Client: How can a nanobody grip a site where greasy side chains lie among charged and polar groups on exposed strands? The target is an IS110 family transposase from Cellvibrionaceae, possibly just one domain.

Target: MNTTTAAHIDRSERNVGIDIGKSTLDVCIFELDVYLQYPNTTEGIRELIKKLSRYNLTRILVEATGGYERGLVEVCAEKELPVIIVQPT

Starting nanobody: EVQLVESGGGLVQPGGSLTLSCAASGSTSSIKKMAWYRQAPGKKRELVAGILAKGVALYMDSVKGRFTISRDNAKNSVYLQMNSLRAEDTAVYYCAALAVIDGIYTTYWGQGTLVTVSS

The predicted pose of the binder on its target:
């Protein structure tokens, strides 16, 4: 039912968007000029999460992509990271 | 190299609507994020909305619910639909693209398009 959910921004928050592919994760921090790419594998996801821990994250925005998002979402849940599945416009 | 050309700015009454367009050319496959920023006189440039290549979009609180960012990858273009415009939305609006070329991260900027909301 959520058509488009945009994360709220305050001055201390960082919002991450992740384009999820079959084999790759393309990661941007919207407030910064930061782009990262990791394999969409268990090891790649863990390295991504380790890298993101260096930032004060509020939200991690992803789209449902036919199941390719599952690995990332599961690790984020284990690490209590604020992943949100959004619909594109 | 990436070149960005904005269009669609103009004078509009409060409550009105405008659609901004940004056409990208050059090494467009290298673009990872496109965004709209705005700068009012005497203020710092601020992020308004951003969108990733596959459509994940972010909006600042000040525009959420009124503005919609979208992209047309076939035309290498991004759009900002602005509804319910207010005087505080008056600014020069800039399109920006974050591109990665040969491992180098570069943000490219358009020249800007003026939006004036006048009561």
């Amino acid at each position: 039912m959520n058509t488009t959910t945009a994360a709220h921004i305050d001055r201390s928050e960082r919002n991450v968007g992740i384009d999820i592919g079959k084999s790759t994760l393309d990661v941007c921090i919207f407030e910064l000029d930061v782009y990262l790419q990791y394999p969409n594998t268990t090891e790649g996801i863990r390295e991504l999460i380790k890298k993101l821990s260096r930032y004060n994250l509020t939200r991690i925005l992803v789209e449902a992509t036919g199941g390719y998002e599952r690995g990332l979402v599961e690790v984020c849940a284990e690490k209590e990271l604020p992943v949100i599945i959004v619909q594109p416009t | 190299e990436v070149q960005l050309v904005e269009s669609g700015g103009g004078l509009v009454q409060p409550g009105g609507s405008l659609t901004l367009s940004c056409a990208a050319s050059g090494s467009t496959s290298s673009i990872k994020k496109m965004a709209w920023y705005r700068q009012a006189p005497g203020k710092k440039r601020e992020l308004v909305a951003g969108i990733l290549a596959k459509g994940v979009a972010l909006y600042m609180d000040s525009v959420k619910g009124r503005f919609t960012i979208s992209r047309d990858n076939a035309k290498n273009s991004v759009y900002l639909q602005m509804n319910s415009l207010r005087a505080e939305d008056t600014a020069v609006y800039y399109c920006a693209a974050l591109a990665v070329i040969d491992g180098i991260y570069t943000t490219y900027w358009g020249q800007g398009t003026l939006v004036t909301v006048s009561s």

Consultant: It has to cover nonpolar surface while leaving polar groups with partners or water. All binding outcomes and structures here come from computation, not measurement. Numbering runs sequentially along each chain.

Client: Start with the binder's leucine 98 to isoleucine, in CDR3. The leucine rests against target Asp33.

Consultant: That ranks lower than the start. Ile98 meets target Tyr35 instead, and branching near the backbone may suit this loop poorly. Only a higher-ranking variant becomes the parent sequence for later rounds.

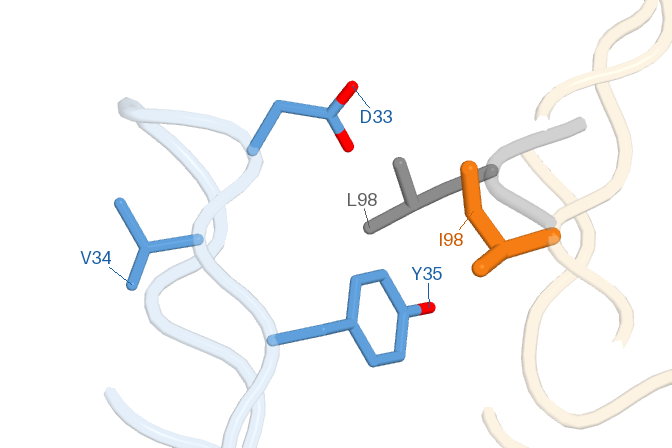
Leucine 98 to isoleucine near target Asp33 and Tyr35, with the old side chain gray, the new orange and target residues blue. Dashes in these pictures mark polar contacts in a single prediction; the text goes by what most predictions agree on, which may be fewer bonds.

Client: What about leucine 52 to methionine? This CDR2 residue covers target Gly17, Ile18, Asp19, Cys28 and Phe30.

Consultant: It is predicted to boost binding and is kept. Met52 covers the same patch, while binder Leu47 gains contact with target Glu31. A flexible, unbranched chain probably fits better over the tiny glycine.

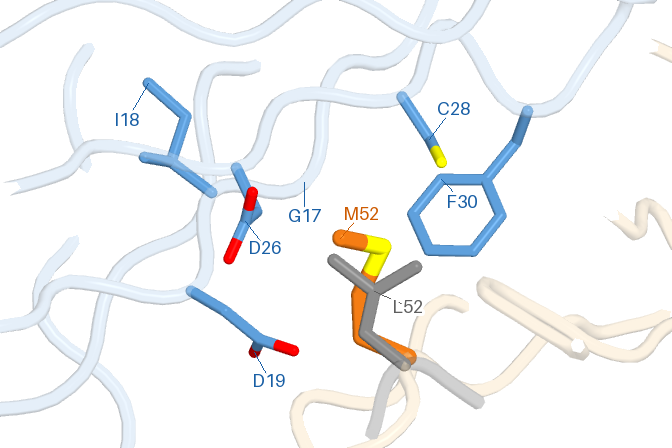
Leucine 52 to methionine, with target Gly17, Cys28 and Phe30.

Client: And lysine 33 to phenylalanine, in CDR1? The lysine lies against target Cys28 and Phe30 and hydrogen-bonds to the Phe30 and Leu32 backbone.

Consultant: It comes out far behind in the prediction, with no reliable binding arrangement. A phenyl ring cannot donate those hydrogen bonds, which likely matters.

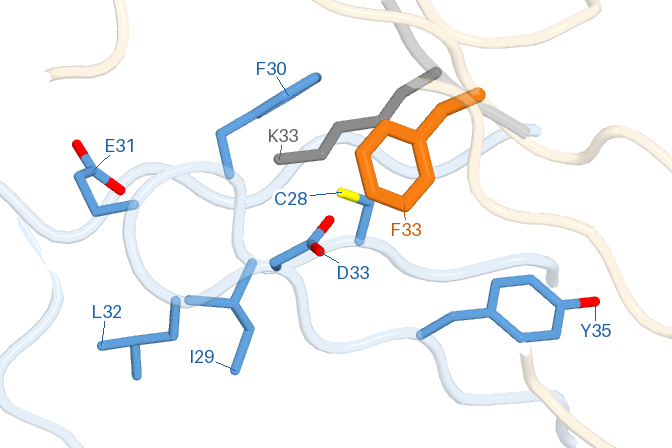
Lysine 33 to phenylalanine, with target Cys28, Phe30 and Leu32.

Client: Tyrosine 59 to phenylalanine? This CDR2 tyrosine only grazes target Arg59.

Consultant: The ranking hardly moves, so tyrosine stays. Phenylalanine is equally peripheral, suggesting a dispensable hydroxyl, though binder Asp61 loses its salt bridge to target Arg59.

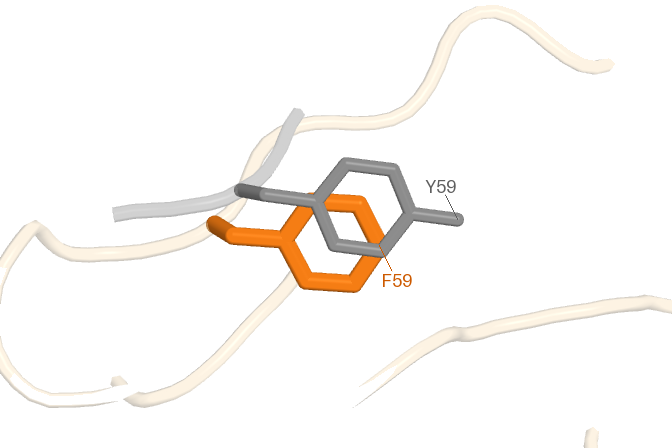
Tyrosine 59 to phenylalanine, with no target residue close enough to draw.

Client: How does methionine 52 to valine fare on the patch around target Gly17?

Consultant: It ranks far lower. Val52 loses target Ile18 and is probably too short to fill the space.

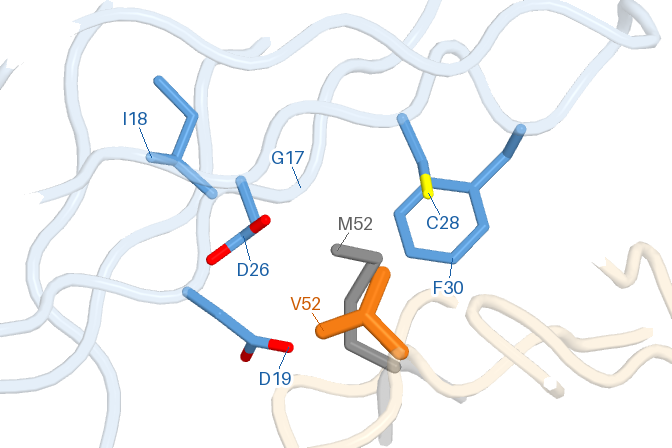
Methionine 52 to valine, with target Gly17, Ile18 and Phe30.

Client: Consider leucine 58 to histidine, in CDR2. The leucine touches target Asn15, Phe30 and Leu61.

Consultant: This substitution is expected to help and joins the parent sequence. His58 stays against Asn15 and Phe30 and hydrogen-bonds to target Asn15 and Glu31, so a polar ring seems suited to this mixed surface. Elsewhere, binder Lys32 gains a salt bridge to target Asp26, while binder Asp61 loses its own.

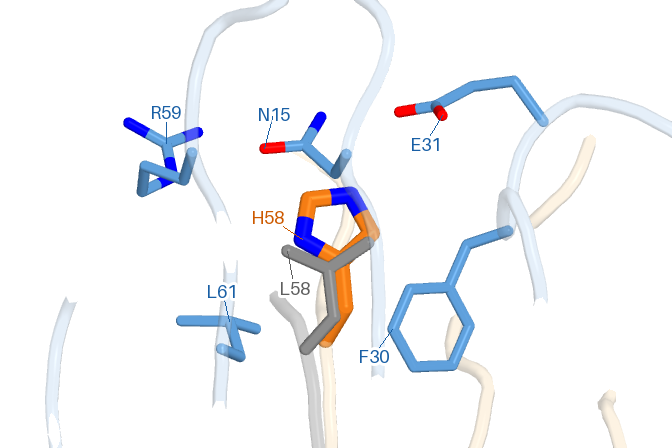
Leucine 58 to histidine, with target Asn15, Phe30 and Glu31.

Client: Glycine 50 to glutamine? This CDR2 glycine scarcely reaches target Phe30.

Consultant: Predicted binding diminishes sharply. Gln50 presses against Phe30 and the nanobody shifts. Despite new contacts elsewhere, binder Lys33 loses its backbone hydrogen bond to target Leu32. The added bulk probably forces the move.

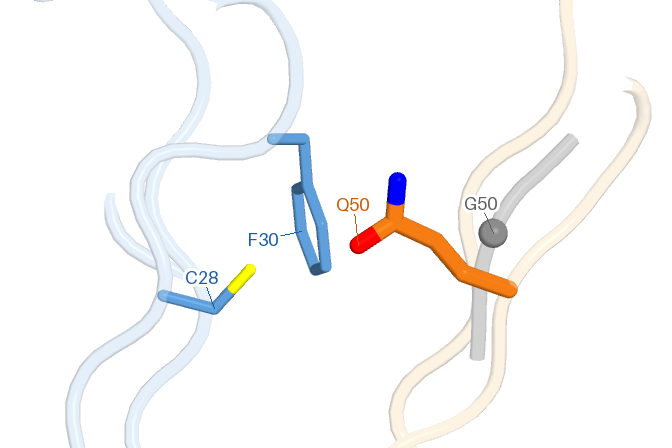
Glycine 50 to glutamine, with target Cys28 and Phe30.

Client: What of histidine 58 to serine, where the ring bonds to target Asn15 and Glu31?

Consultant: It ranks lower. Ser58 still touches target Phe30 but makes neither hydrogen bond. Polarity without reach seems insufficient.

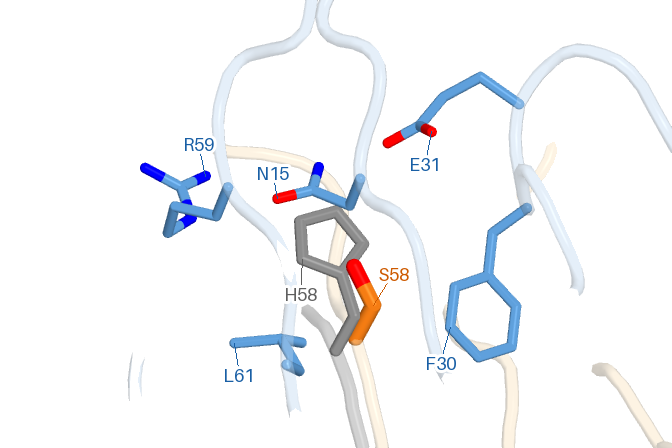
Histidine 58 to serine, with target Asn15, Phe30 and Glu31.

Client: And methionine 52 to valine with His58 present? The methionine still spans its patch, including target Ile18.

Consultant: Valine comes out behind in the prediction, though less severely than before. The Ile18 contact disappears again, supporting the idea that length matters.

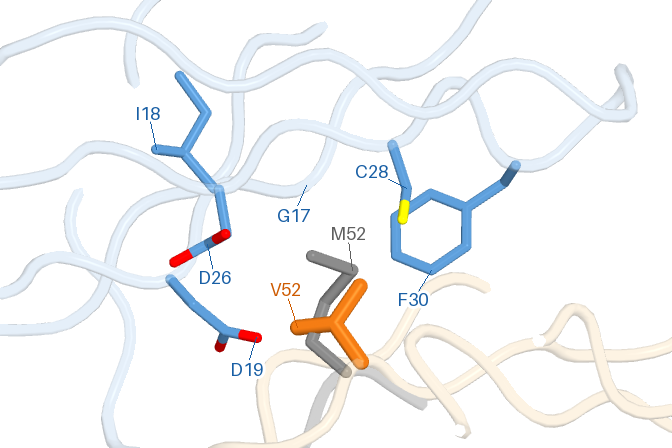
Methionine 52 to valine, with target Ile18, Asp19 and Cys28.

Client: Leucine 98 to proline? In this parent sequence, the leucine leans on target Tyr35.

Consultant: That is expected to hurt considerably. Pro98 leaves Tyr35 and only brushes target Asp33. Proline restricts the backbone and lacks an amide hydrogen, so it may distort CDR3.

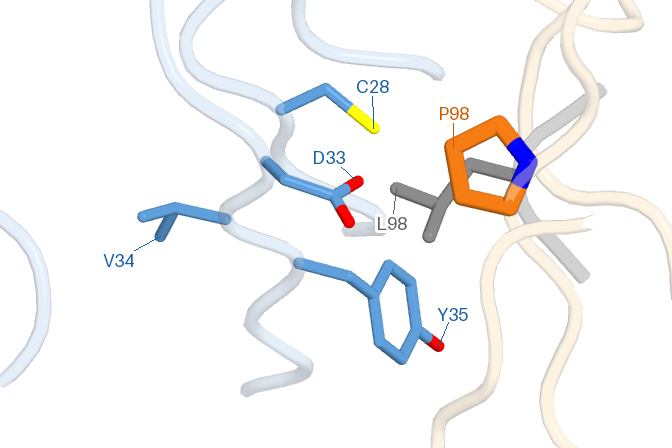
Leucine 98 to proline, with target Asp33 and Tyr35.

Client: How about alanine 57 to tryptophan, in CDR2? The alanine makes glancing contact with target Leu61.

Consultant: It ranks about level and is not kept. Trp57 reaches target Val86 and Thr89 and hydrogen-bonds to the Gln87 backbone. The contacts don't explain why no gain follows.

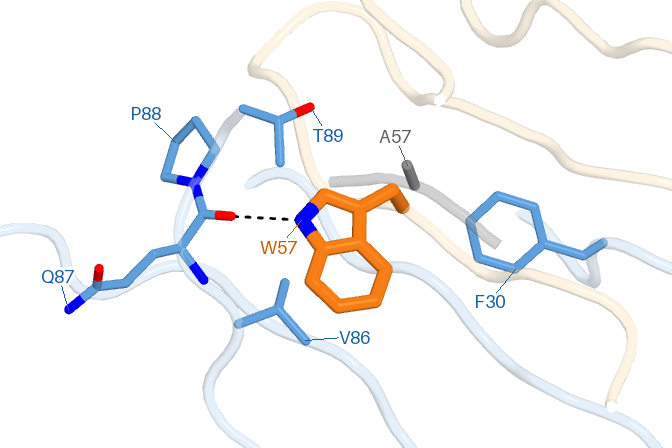
Alanine 57 to tryptophan, with target Val86, Gln87 and Thr89.

Client: Methionine 52 to tyrosine, where methionine lies over target Gly17, Cys28 and Phe30?

Consultant: The variant ranks far lower and cannot be placed confidently on the target. The rigid ring is probably too bulky.

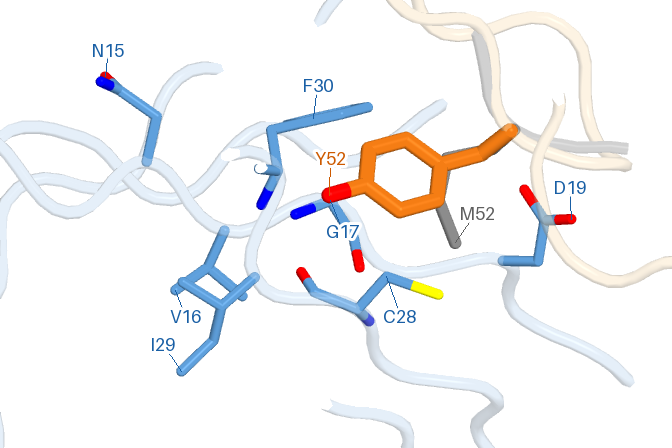
Methionine 52 to tyrosine, laid onto the parent sequence's pose, with target Gly17, Cys28 and Phe30.

Client: Alanine 53 to arginine? This CDR2 residue's backbone hydrogen-bonds to target Asp19.

Consultant: Predicted binding is essentially unchanged, and alanine stays. Arg53 makes the same backbone bond, which may be why the side chain matters little.

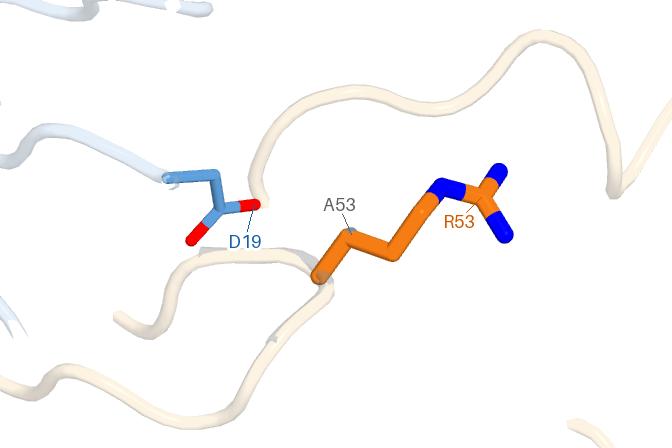
Alanine 53 to arginine, with target Asp19.

Client: What happens with tyrosine 105 to isoleucine? This CDR3 tyrosine sits against target Tyr35.

Consultant: It comes out ahead in the prediction and is carried forward. Ile105 keeps the Tyr35 contact, and binder Leu98 regains target Asp33, although binder Lys32 loses its salt bridge and Lys33 its packing against target Phe30. A compact hydrophobe may settle better beside the ring, but the contacts leave the cause unclear.

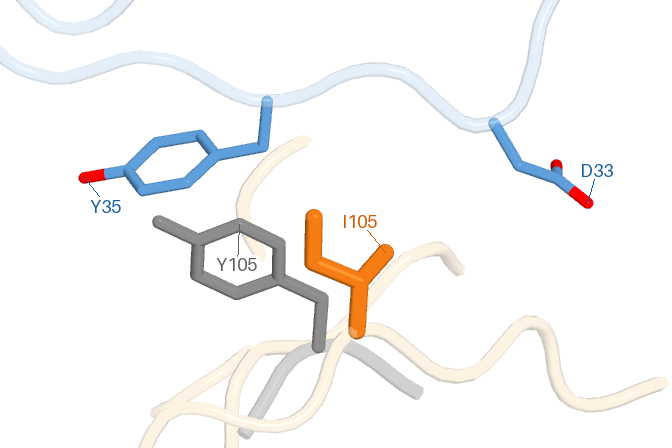
Tyrosine 105 to isoleucine, with target Asp33 and Tyr35.

Client: Glycine 50 to arginine, at that faint contact with target Phe30?

Consultant: It is expected to hurt greatly, and no dependable complex emerges. As with glutamine, there seems to be too little room.

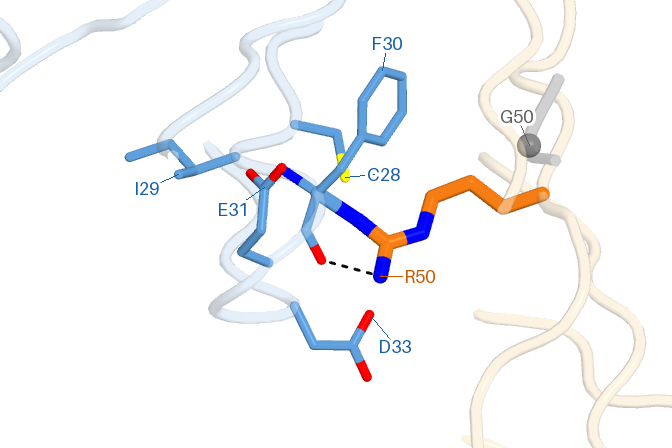
Glycine 50 to arginine, with target Cys28, Phe30 and Asp33.

Client: Valine 100 to leucine? This CDR3 valine also touches target Tyr35.

Consultant: This round is roughly a tie, so valine remains. Leu100 keeps the contact, suggesting either aliphatic side chain serves.

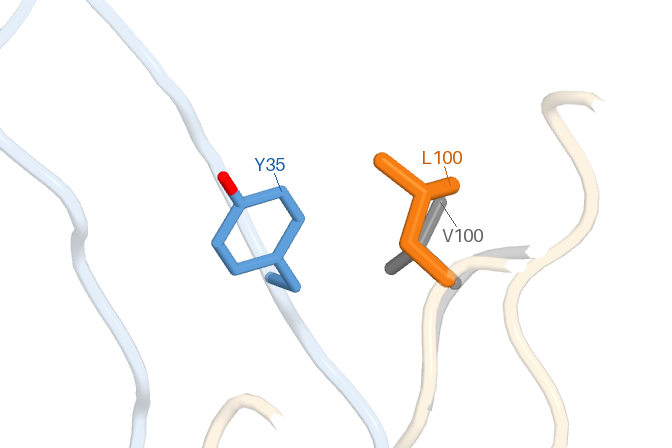
Valine 100 to leucine, with target Tyr35.

Client: Which design ranks highest overall?

Consultant: The one combining leucine 52 to methionine, leucine 58 to histidine and tyrosine 105 to isoleucine. It ranks far higher than the start, with a confidently predicted interface.

Its sequence: EVQLVESGGGLVQPGGSLTLSCAASGSTSSIKKMAWYRQAPGKKRELVAGIMAKGVAHYMDSVKGRFTISRDNAKNSVYLQMNSLRAEDTAVYYCAALAVIDGIITTYWGQGTLVTVSS

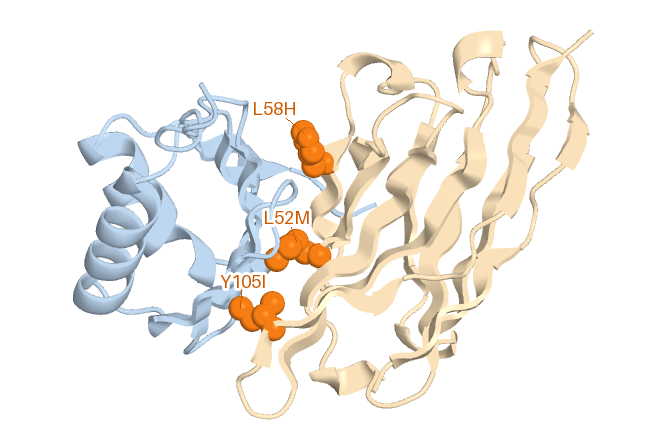
The whole final complex, with the target pale blue, the binder pale orange and side chains that differ from the start as orange spheres.

Client: So what does this target want from a binder?

Consultant: The predictions favor a close fit by CDR2 around target Gly17, Cys28 and Phe30. That means flexible methionine at binder position 52, glycine at 50, and histidine at 58, which touches Phe30 while hydrogen-bonding to target Asn15. The backbone at binder positions 53 and 54 holds target Asp19.

Beyond CDR2, they favor binder Lys33 for bonding to the target backbone, Leu98 beside target Asp33, and aliphatic side chains at 100 and 105 against target Tyr35. The substitutions tried at 53, 57, 59 and 100 make little predicted difference.

The predictions argue against long side chains at 50, valine or tyrosine at 52, phenylalanine at 33, serine at 58, and isoleucine or proline at 98.